# A nanobody on a FERM domain protein: reading the interface swap by swap

The surface in question is a strand lying beside a helix, joined by a short loop. It is mostly greasy, with leucines at its centre and polar or charged groups around them. It belongs to a FERM domain-containing protein from Eumetazoa (the sequence may be just one domain of it), and the binder covering it is a nanobody. The structures and the binding effects here are all computed, not measured, and could be wrong.

Target sequence: MSERPRHFSKMTEGRRCQVHLLDDRKLDLLVQPKLMAKDLLDLVASHFNLKEKEYFGISYTDETGHFSWLQLDRRVLEHEFPKKSGPIVLYFCVRFYIESISYLKDNATIELFFLNAKSC

Starting nanobody: EVQLVESGGGLVQPGGSLRLSCAASGFSISDGAMAWFRQAPGKEREGVSGISPKLGVTYYADSVKGRFTISSDNAKNTVYLQMNSLRPEDTAVYYCARNDNEYNPFLDESNYDYWGKGTLVTVSS

This is the structural model for those sequences.
């Protein structure tokens, strides 16, 4: 037998992630190796009841100190995070500039854009 | 048709452990999110922990982080709450709840549409 019995989901294989939200709050999650970056964006968007997800992304600081965006078609844990103890630190941010706030349809989206301008 | 049946509650001393189970029927737990809530006497019901079994994502209230572990056995359609290092303030009726959105294992009770009857946990010397 190469594997443990499956009476638990594989929570012990996960990594703790801390997603900094635009309102200075943090979302603490346990993330399994198979979770795609798109799924993480959907989880954060669901927390805000956000529908217009295309303007937002999740970023991190890599091992060399540079900001990078999670690639939505890759797994979260396949990105190059700093080798530190503690949670992986991620940031929910506006990724794509718009020329006018009038392009935004939902109040939740508009509020997050204003919060992003204040904190980012 | 949807049923959630909690079990595993009881009396335990401070520092002890209990494991709660929530057996679900009438739906697959992998089609949404599942959570534990609790209500102590004279207090409002509060979220404890949530899980998205399909995504493998878990979420915890600050008061239980490091002490409680939520898990699922999808083949048995059952969610568990392992409660370690129990304290008197953990005394409450614990409820299992279902949310049909797998992306929402968070602890806003208004997003949960089906609830079990609860199981009592008493932490007392």
């Amino acid at each position: 037998m190469s594997e443990r019995p499956r009476h638990f989901s594989k929570m012990t294989e996960g990594r703790r992630c801390q997603v900094h939200l635009l309102d200075d709050r943090k979302l603490d999650l346990l993330v399994q190796p198979k979770l795609m970056a798109k799924d993480l964006l959907d989880l954060v968007a669901s927390h805000f009841n956000l529908k217009e997800k295309e303007y937002f992304g999740i970023s991190y600081t890599d091992e060399t100190g540079h900001f990078s965006w999670l690639q939505l078609d890759r797994r979260v844990l396949e990105h190059e995070f700093p080798k530190k103890s503690g949670p992986i630190v991620l940031y929910f941010c506006v990724r794509f500039y718009i020329e006018s706030i009038s392009y935004l349809k939902d109040n939740a989206t508009i509020e997050l854009f204003f919060l992003n301008a204040k904190s980012c | 048709e949807v049923q959630l049946v909690e079990s595993g509650g009881g009396l335990v001393q401070p520092g002890g452990s209990l494991r709660l189970s929530c057996a679900a029927s009438g739906f697959s737990i992998s089609d949404g999110a599942m959570a534990w809530f609790r209500q102590a006497p004279g207090k409002e019901r509060e979220g404890v922990s949530g899980i998205s079994p399909k995504l493998g994502v878990t979420y915890y209230a600050d008061s239980v982080k490091g002490r409680f572990t939520i898990s699922s056995d999808n083949a048995k359609n059952t969610v568990y709450l392992q409660m370690n290092s129990l304290r008197p303030e953990d005394t409450a009726v614990y409820y299992c709840a279902r949310n049909d959105n797998e992306y929402n294992p968070f602890l806003d009770e208004s997003n949960y549409d089906y609830w079990g009857k609860g199981t009592l946990v008493t932490v007392s010397s």

Numbering runs sequentially along each chain as shown, not by an antibody scheme. On the target, the strand supplies L27 to Q32, the loop K34 and L35, and the helix D39 to H47. In the starting model, binder residues L55 and V57 (CDR2) and Y103, P105 and F106 (CDR3) gathered around target L43, while binder K65, in the framework, formed a salt bridge with target D28. Each trial below was built on the running best at that point.

## CDR2 along the strand and loop

Trial 1 was T58Q. T58 sat in CDR2, resting against target M11 and pairing backbone to backbone with target L30. T58Q is predicted to render the binder more potent at binding the target than the running best, so it was carried forward. In the model, Q58 gave up M11 but kept the L30 pairing, lay against L30 and added a hydrogen bond to target Q32. A likely reason is that the longer, polar amide could reach a polar partner that threonine had not.

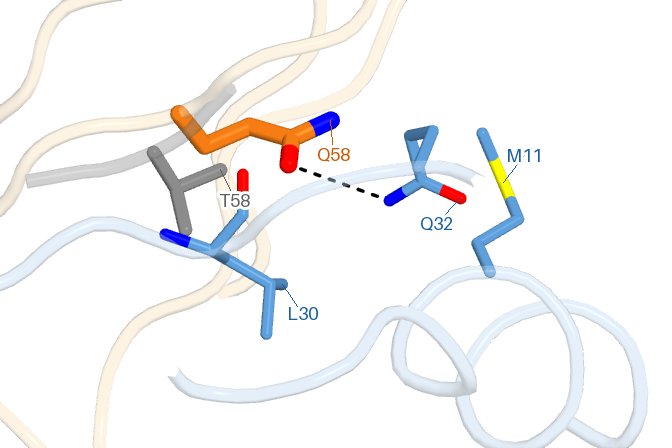
T58Q close-up, with the old side chain in gray, the new one in orange and target residues M11, L30 and Q32 in blue. Dashes in these pictures mark polar contacts in a single prediction; the text counts only contacts that most of the models share.

Trial 2 was P53I, also in CDR2. P53 touched the target through a backbone hydrogen bond to K34. Against the running best, P53I is predicted to leave the binder a better binder, and it was kept. I53 made the same backbone bond and no new contact, so the contacts don't explain the gain.

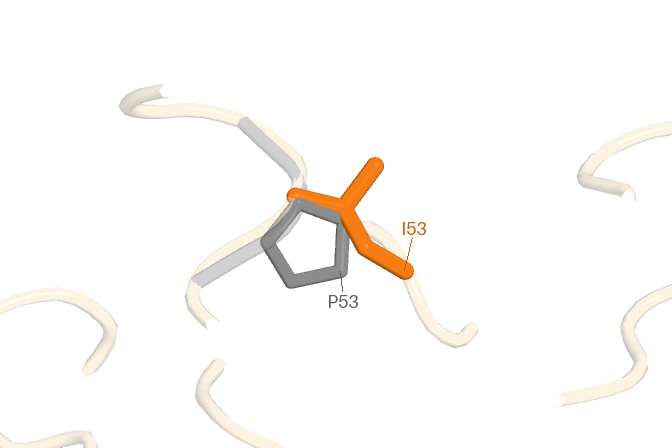
P53I close-up, where no target residue is close enough to be drawn.

## CDR3 position 106 and its surroundings

Trial 3 was F106Y. F106, in CDR3, lay against target L27, L43 and H47. The swap changes the binder by a single hydroxyl, and its predicted affinity for the target falls, by a large margin. The running best stayed put. The model could not place Y106 with any confidence, so there are no new contacts to read, and nothing in them to explain the size of the drop.

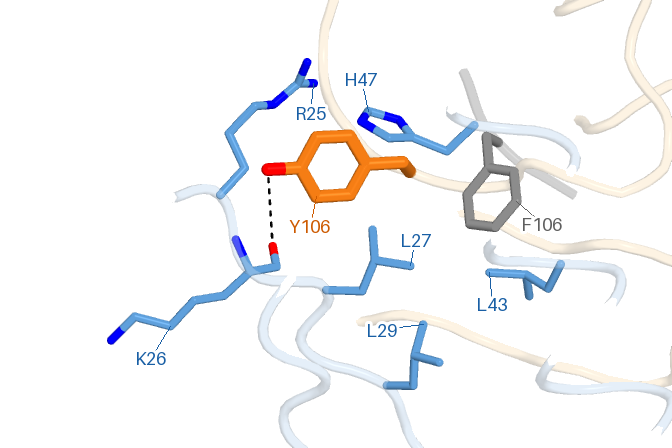
F106Y close-up, with target residues R25, K26, L27, L29, L43 and H47.

Trial 4 combined I53Y, L55I and F106L. I53 offered its backbone bond to K34, L55 (CDR2) sat against target D39 and L43, and F106 held the contacts just described. Predicted affinity for the target after the three swaps: reduced, and the set was dropped. Y53 gained M11, and L106 touched the same three residues as F106. I55, however, traded L43 for L35, V57 also let go of L43, and Y103 lost its hydrogen bond to D39. The weaker hold on L43 and D39 may explain the drop, but the trial can't say which swap was to blame.

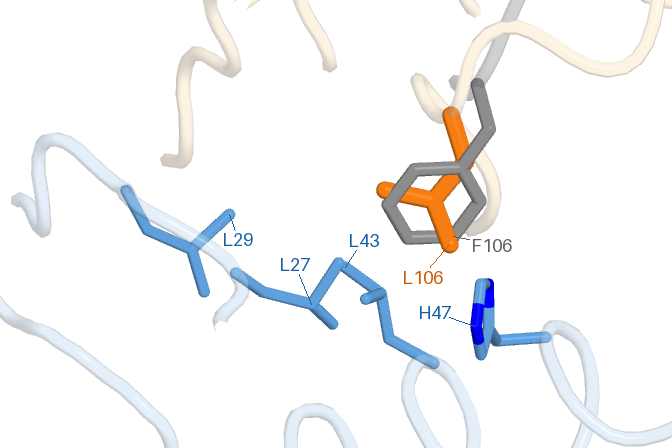
F106L close-up from the triple swap, with target residues L27, L29, L43 and H47.

Trial 5 combined D100E, E102I and F106Y, all in CDR3. D100 had no steady contact with the target, E102 only grazed L43, and F106 lay against L27, L43 and H47. The triple variant is predicted to bind more strongly than the running best, and it took over that role. E100 and I102 touched the target no more than their predecessors had. Y106 was now placed with confidence, against L27, S46 and H47, with its side chain hydrogen-bonded to the backbone of L43. That bond may have helped, yet F106Y alone had been predicted to do badly, so the result belongs to the combination.

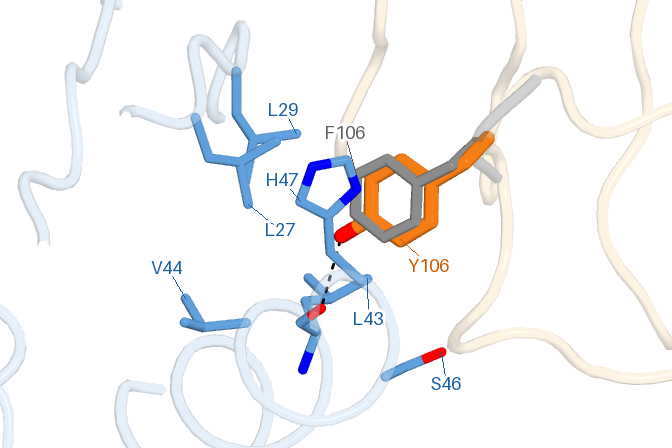
F106Y close-up from the triple swap, with target residues L27, L29, L43, V44, S46 and H47.

## Both loops around L43 and D39

Trial 6 combined V57T, Y103F and Y106F. V57 (CDR2) sat against L29 and L43. Y103 (CDR3) hydrogen-bonded to D39, touched D42 and made a backbone bond to S46. Y106 had the contacts gained in trial 5. Together these swaps are predicted to render the binder far less potent than the running best, which remained in place. T57 and F103 kept their surface contacts, but the side-chain bonds to D39 and to the L43 backbone were gone. Losing both tyrosine hydroxyls is a plausible cause, though V57T can't be cleared.

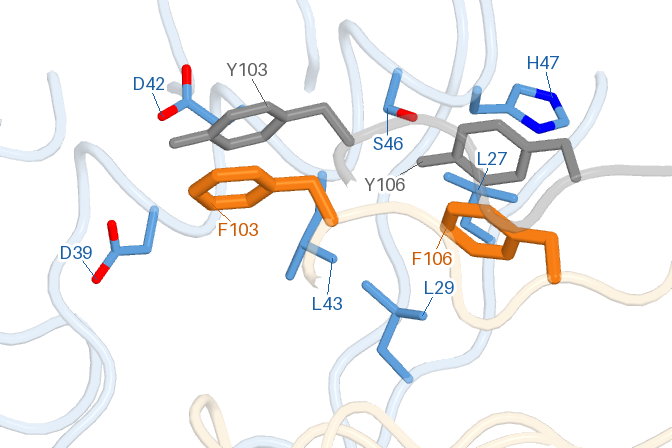
Y106F and Y103F close-up, with target residues L27, L29, D39, D42, L43, S46 and H47.

Trial 7 combined V57Y, Y59M and Y103V. V57 and Y103 were as before, and Y59 (CDR2) rested against L27 and L29. Against the running best, this set is predicted to leave the binder a much poorer binder, and it was discarded. None of the three new residues had a dependable position in the model. Valine's side chain could not have replaced the hydrogen bond from Y103 to D39, which may be part of the story.

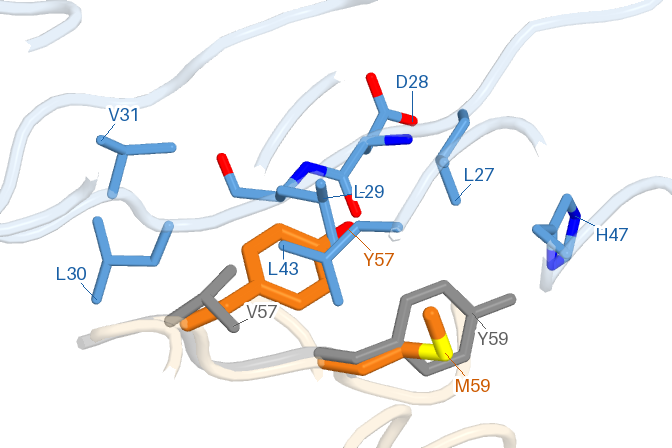
V57Y and Y59M close-up, with the variant laid onto the earlier design's pose and target residues L27, D28, L29, L30, V31, L43 and H47.

Trial 8 combined K54S, Y103H and P105F. K54 (CDR2) made only slight contact with K34, Y103 bridged D39, D42 and S46, and P105 (CDR3) sat against L43. Through these swaps the binder's predicted affinity falls steeply, and the running best was unchanged. H103 still bonded to D39 but lost the backbone bond to S46. F105 reached L29 as well as L43, while L55 and V57 both came away from L43. Perhaps the bulkier phenylalanine crowded the CDR2 residues, but the swaps were not tested apart.

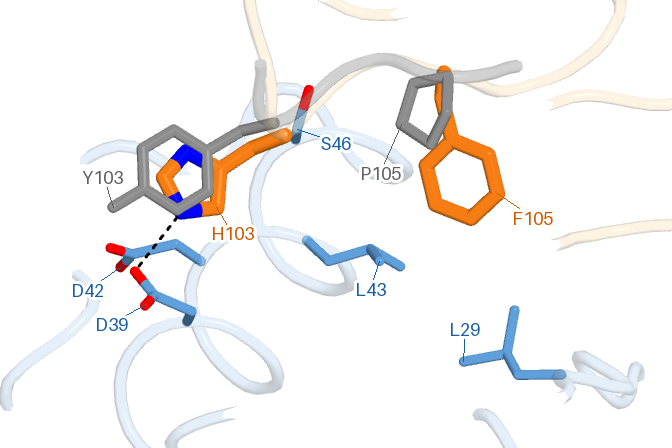
Y103H and P105F close-up, with target residues L29, D39, D42, L43 and S46.

## Positions 106 and 55

Trial 9 was Y106R, replacing the tyrosine that touched L27, S46 and H47 and bonded to the L43 backbone. Predicted affinity for the target after Y106R: greatly reduced, so Y106 stayed. No reliable position emerged for R106. A positive charge is probably a poor match for the greasy leucines here.

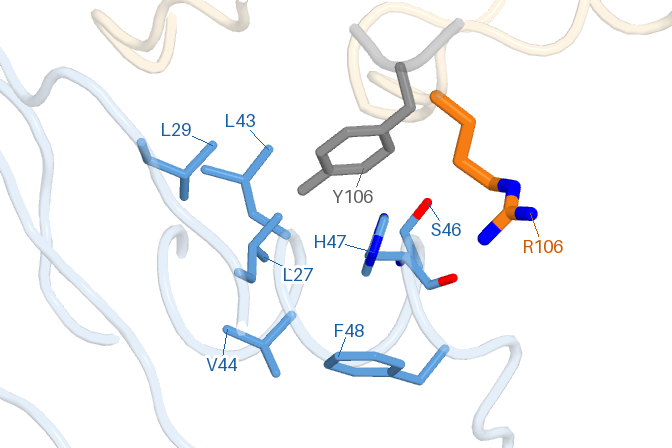
Y106R close-up, with the variant laid onto the earlier design's pose and target residues L27, L29, L43, V44, S46, H47 and F48.

Trial 10 was L55Y, at the CDR2 leucine resting on D39 and L43. The L55Y variant is predicted to bind much less strongly, and L55 was retained. Y55 could not be placed confidently either. The larger ring may simply not have fitted the leucine's space.

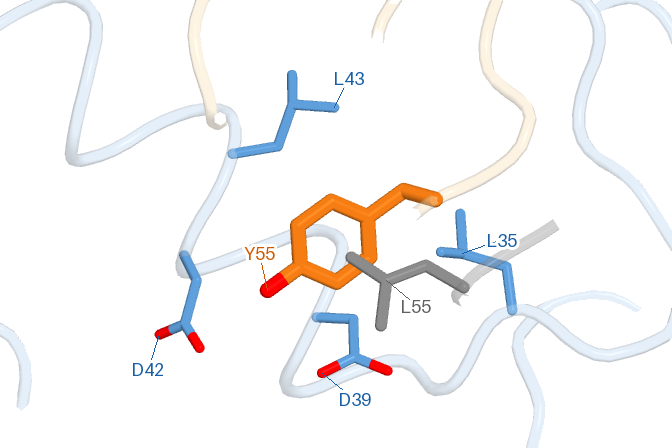
L55Y close-up, with target residues L35, D39, D42 and L43.

## CDR2 and CDR3 in combination

Trial 11 combined I53P, Q58T and Y106F, which brought back the starting residues at all three positions. I53 gave a backbone bond to K34, Q58 paired with L30 and bonded to Q32, and Y106 bonded to the L43 backbone. The trio is predicted to render the binder far less potent than the running best, and it went no further. P53 only brushed M11, T58 kept just the L30 pairing, and F106 touched L27, L43 and H47 without the hydrogen bond. Fewer polar links probably hurt, with the blame shared among the three.

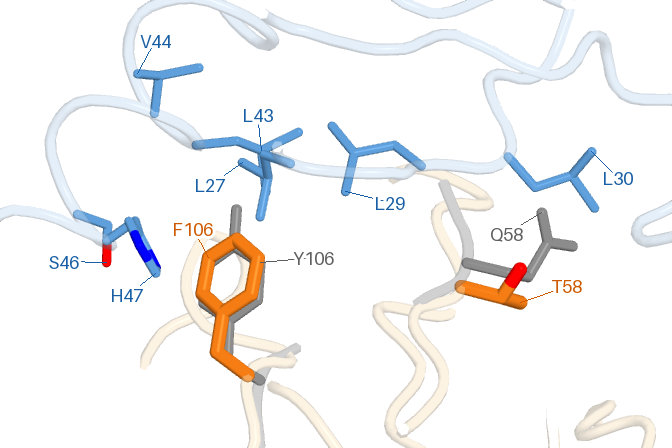
Y106F and Q58T close-up, with target residues L27, L29, L30, L43, V44, S46 and H47.

## The CDR2 stretch from 55 to 57

Trial 12 was L55M, again at the residue resting on D39 and L43. Against the running best, L55M is predicted to leave a much poorer binder, so leucine stayed. M55 kept D39 but lost L43. Y103 picked up L43 and V57 picked up L35, which apparently did not compensate. Methionine's longer, more flexible chain may fill this spot less well.

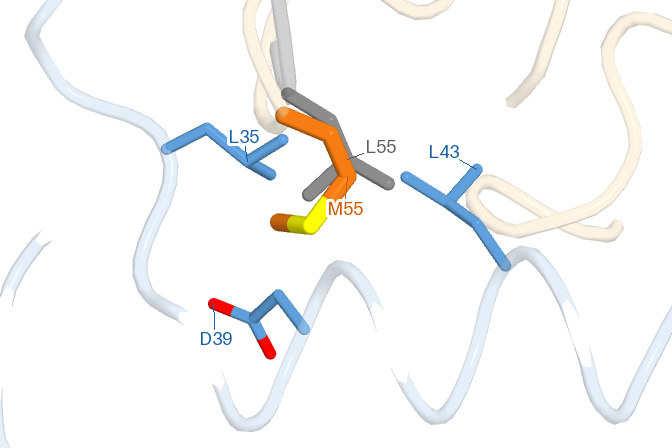
L55M close-up, with target residues L35, D39 and L43.

Trial 13 was V57L, at the valine touching L29 and L43. It adds one carbon to the binder, and predicted affinity falls heavily; valine was kept. L57 held L43 but exchanged L29 for L35, while L55 lost L43 and Y103 lost its backbone bond to S46. The extra bulk may have disturbed its neighbours.

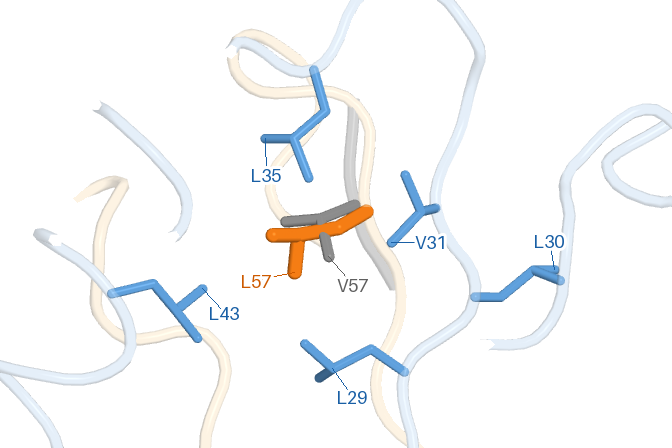
V57L close-up, with target residues L29, L30, V31, L35 and L43.

Trial 14 was G56I. G56 paired backbone to backbone with Q32. Predicted affinity for the target after G56I: strongly reduced, and glycine remained. I56 lay against Q32, but that pairing vanished, along with I53's bond to K34 and Q58's bonds to L30 and Q32. A bulky side chain probably kept the loop from lying as close to the strand.

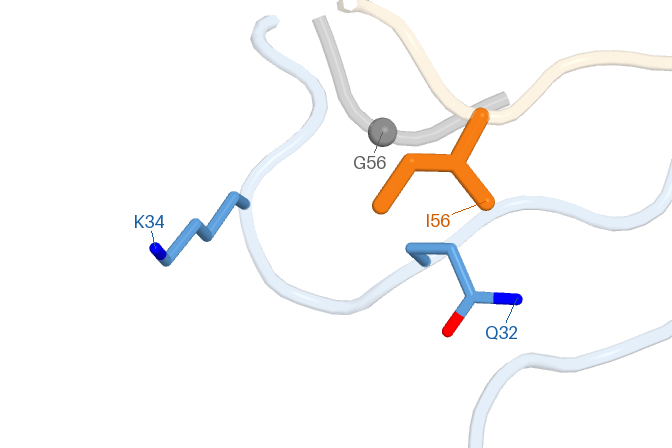
G56I close-up, with target residues Q32 and K34.

## CDR3 beside H47

Trial 15 was Y106Q, at the tyrosine lying on L27, S46 and H47 and bonded to the L43 backbone. The Y106Q variant is predicted to bind far less strongly, leaving the running best as it was. Q106 bonded to H47 and N101 gained a bond to S46, but contact with L27 and the L43 backbone bond were lost. Glutamine can form hydrogen bonds, but it lacks the aromatic surface that tyrosine offered, which may be why it fell short.

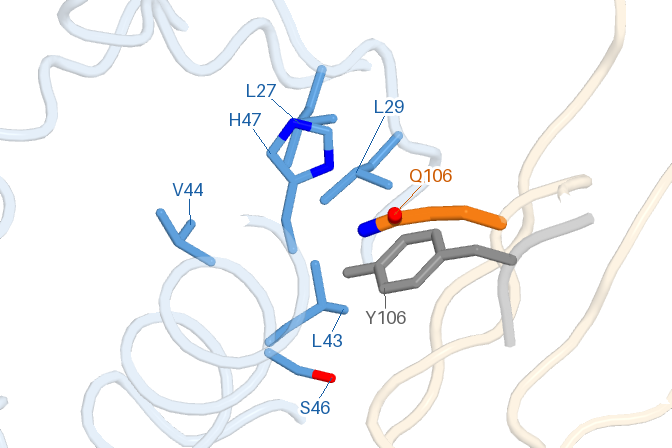
Y106Q close-up, with target residues L27, L29, L43, V44, S46 and H47.

## The final interface

The best design overall was the one from trial 5, carrying T58Q, P53I, D100E, E102I and F106Y. It is predicted to bind far better than the start.

Final nanobody: EVQLVESGGGLVQPGGSLRLSCAASGFSISDGAMAWFRQAPGKEREGVSGISIKLGVQYYADSVKGRFTISSDNAKNTVYLQMNSLRPEDTAVYYCARNENIYNPYLDESNYDYWGKGTLVTVSS

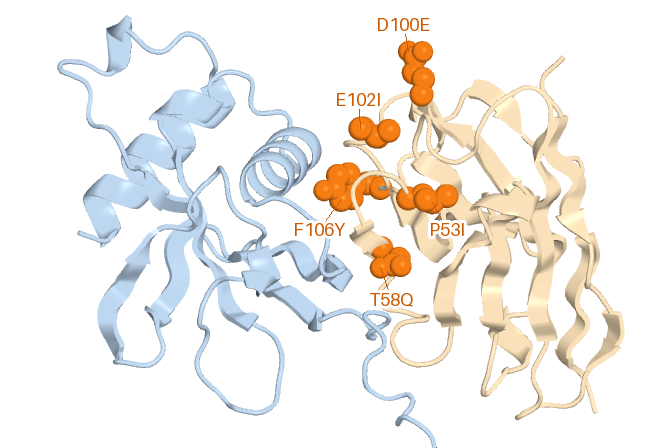
The whole final complex, with the target in pale blue, the binder in pale orange and the side chains that differ from the start as orange spheres.

## What this target wants from a binder

The predictions favor a compact, greasy CDR2 over L29, L43 and the D39 side of the helix. They favor leaving L55 and V57 as they were: tyrosine and methionine at 55 and leucine at 57 each scored poorly alone, and the other replacements did so in company. Position 56 favors glycine, which lets the backbone pair with Q32. At 58, a long polar side chain that reaches Q32 looks better than threonine. Isoleucine at 53 was favored over proline, for reasons the contacts don't show.

In CDR3, the predictions favor an aromatic ring at position 106, against L27 and H47. Tyrosine adds a bond to the L43 backbone, but it was favored only alongside D100E and E102I, so its neighbours seem to matter. Arginine and glutamine there are best avoided. Tyrosine at 103, bonded to D39, also looks worth keeping, though its replacements were only ever tried together with other swaps. The same doubt covers P105, where phenylalanine was tested only in a losing group.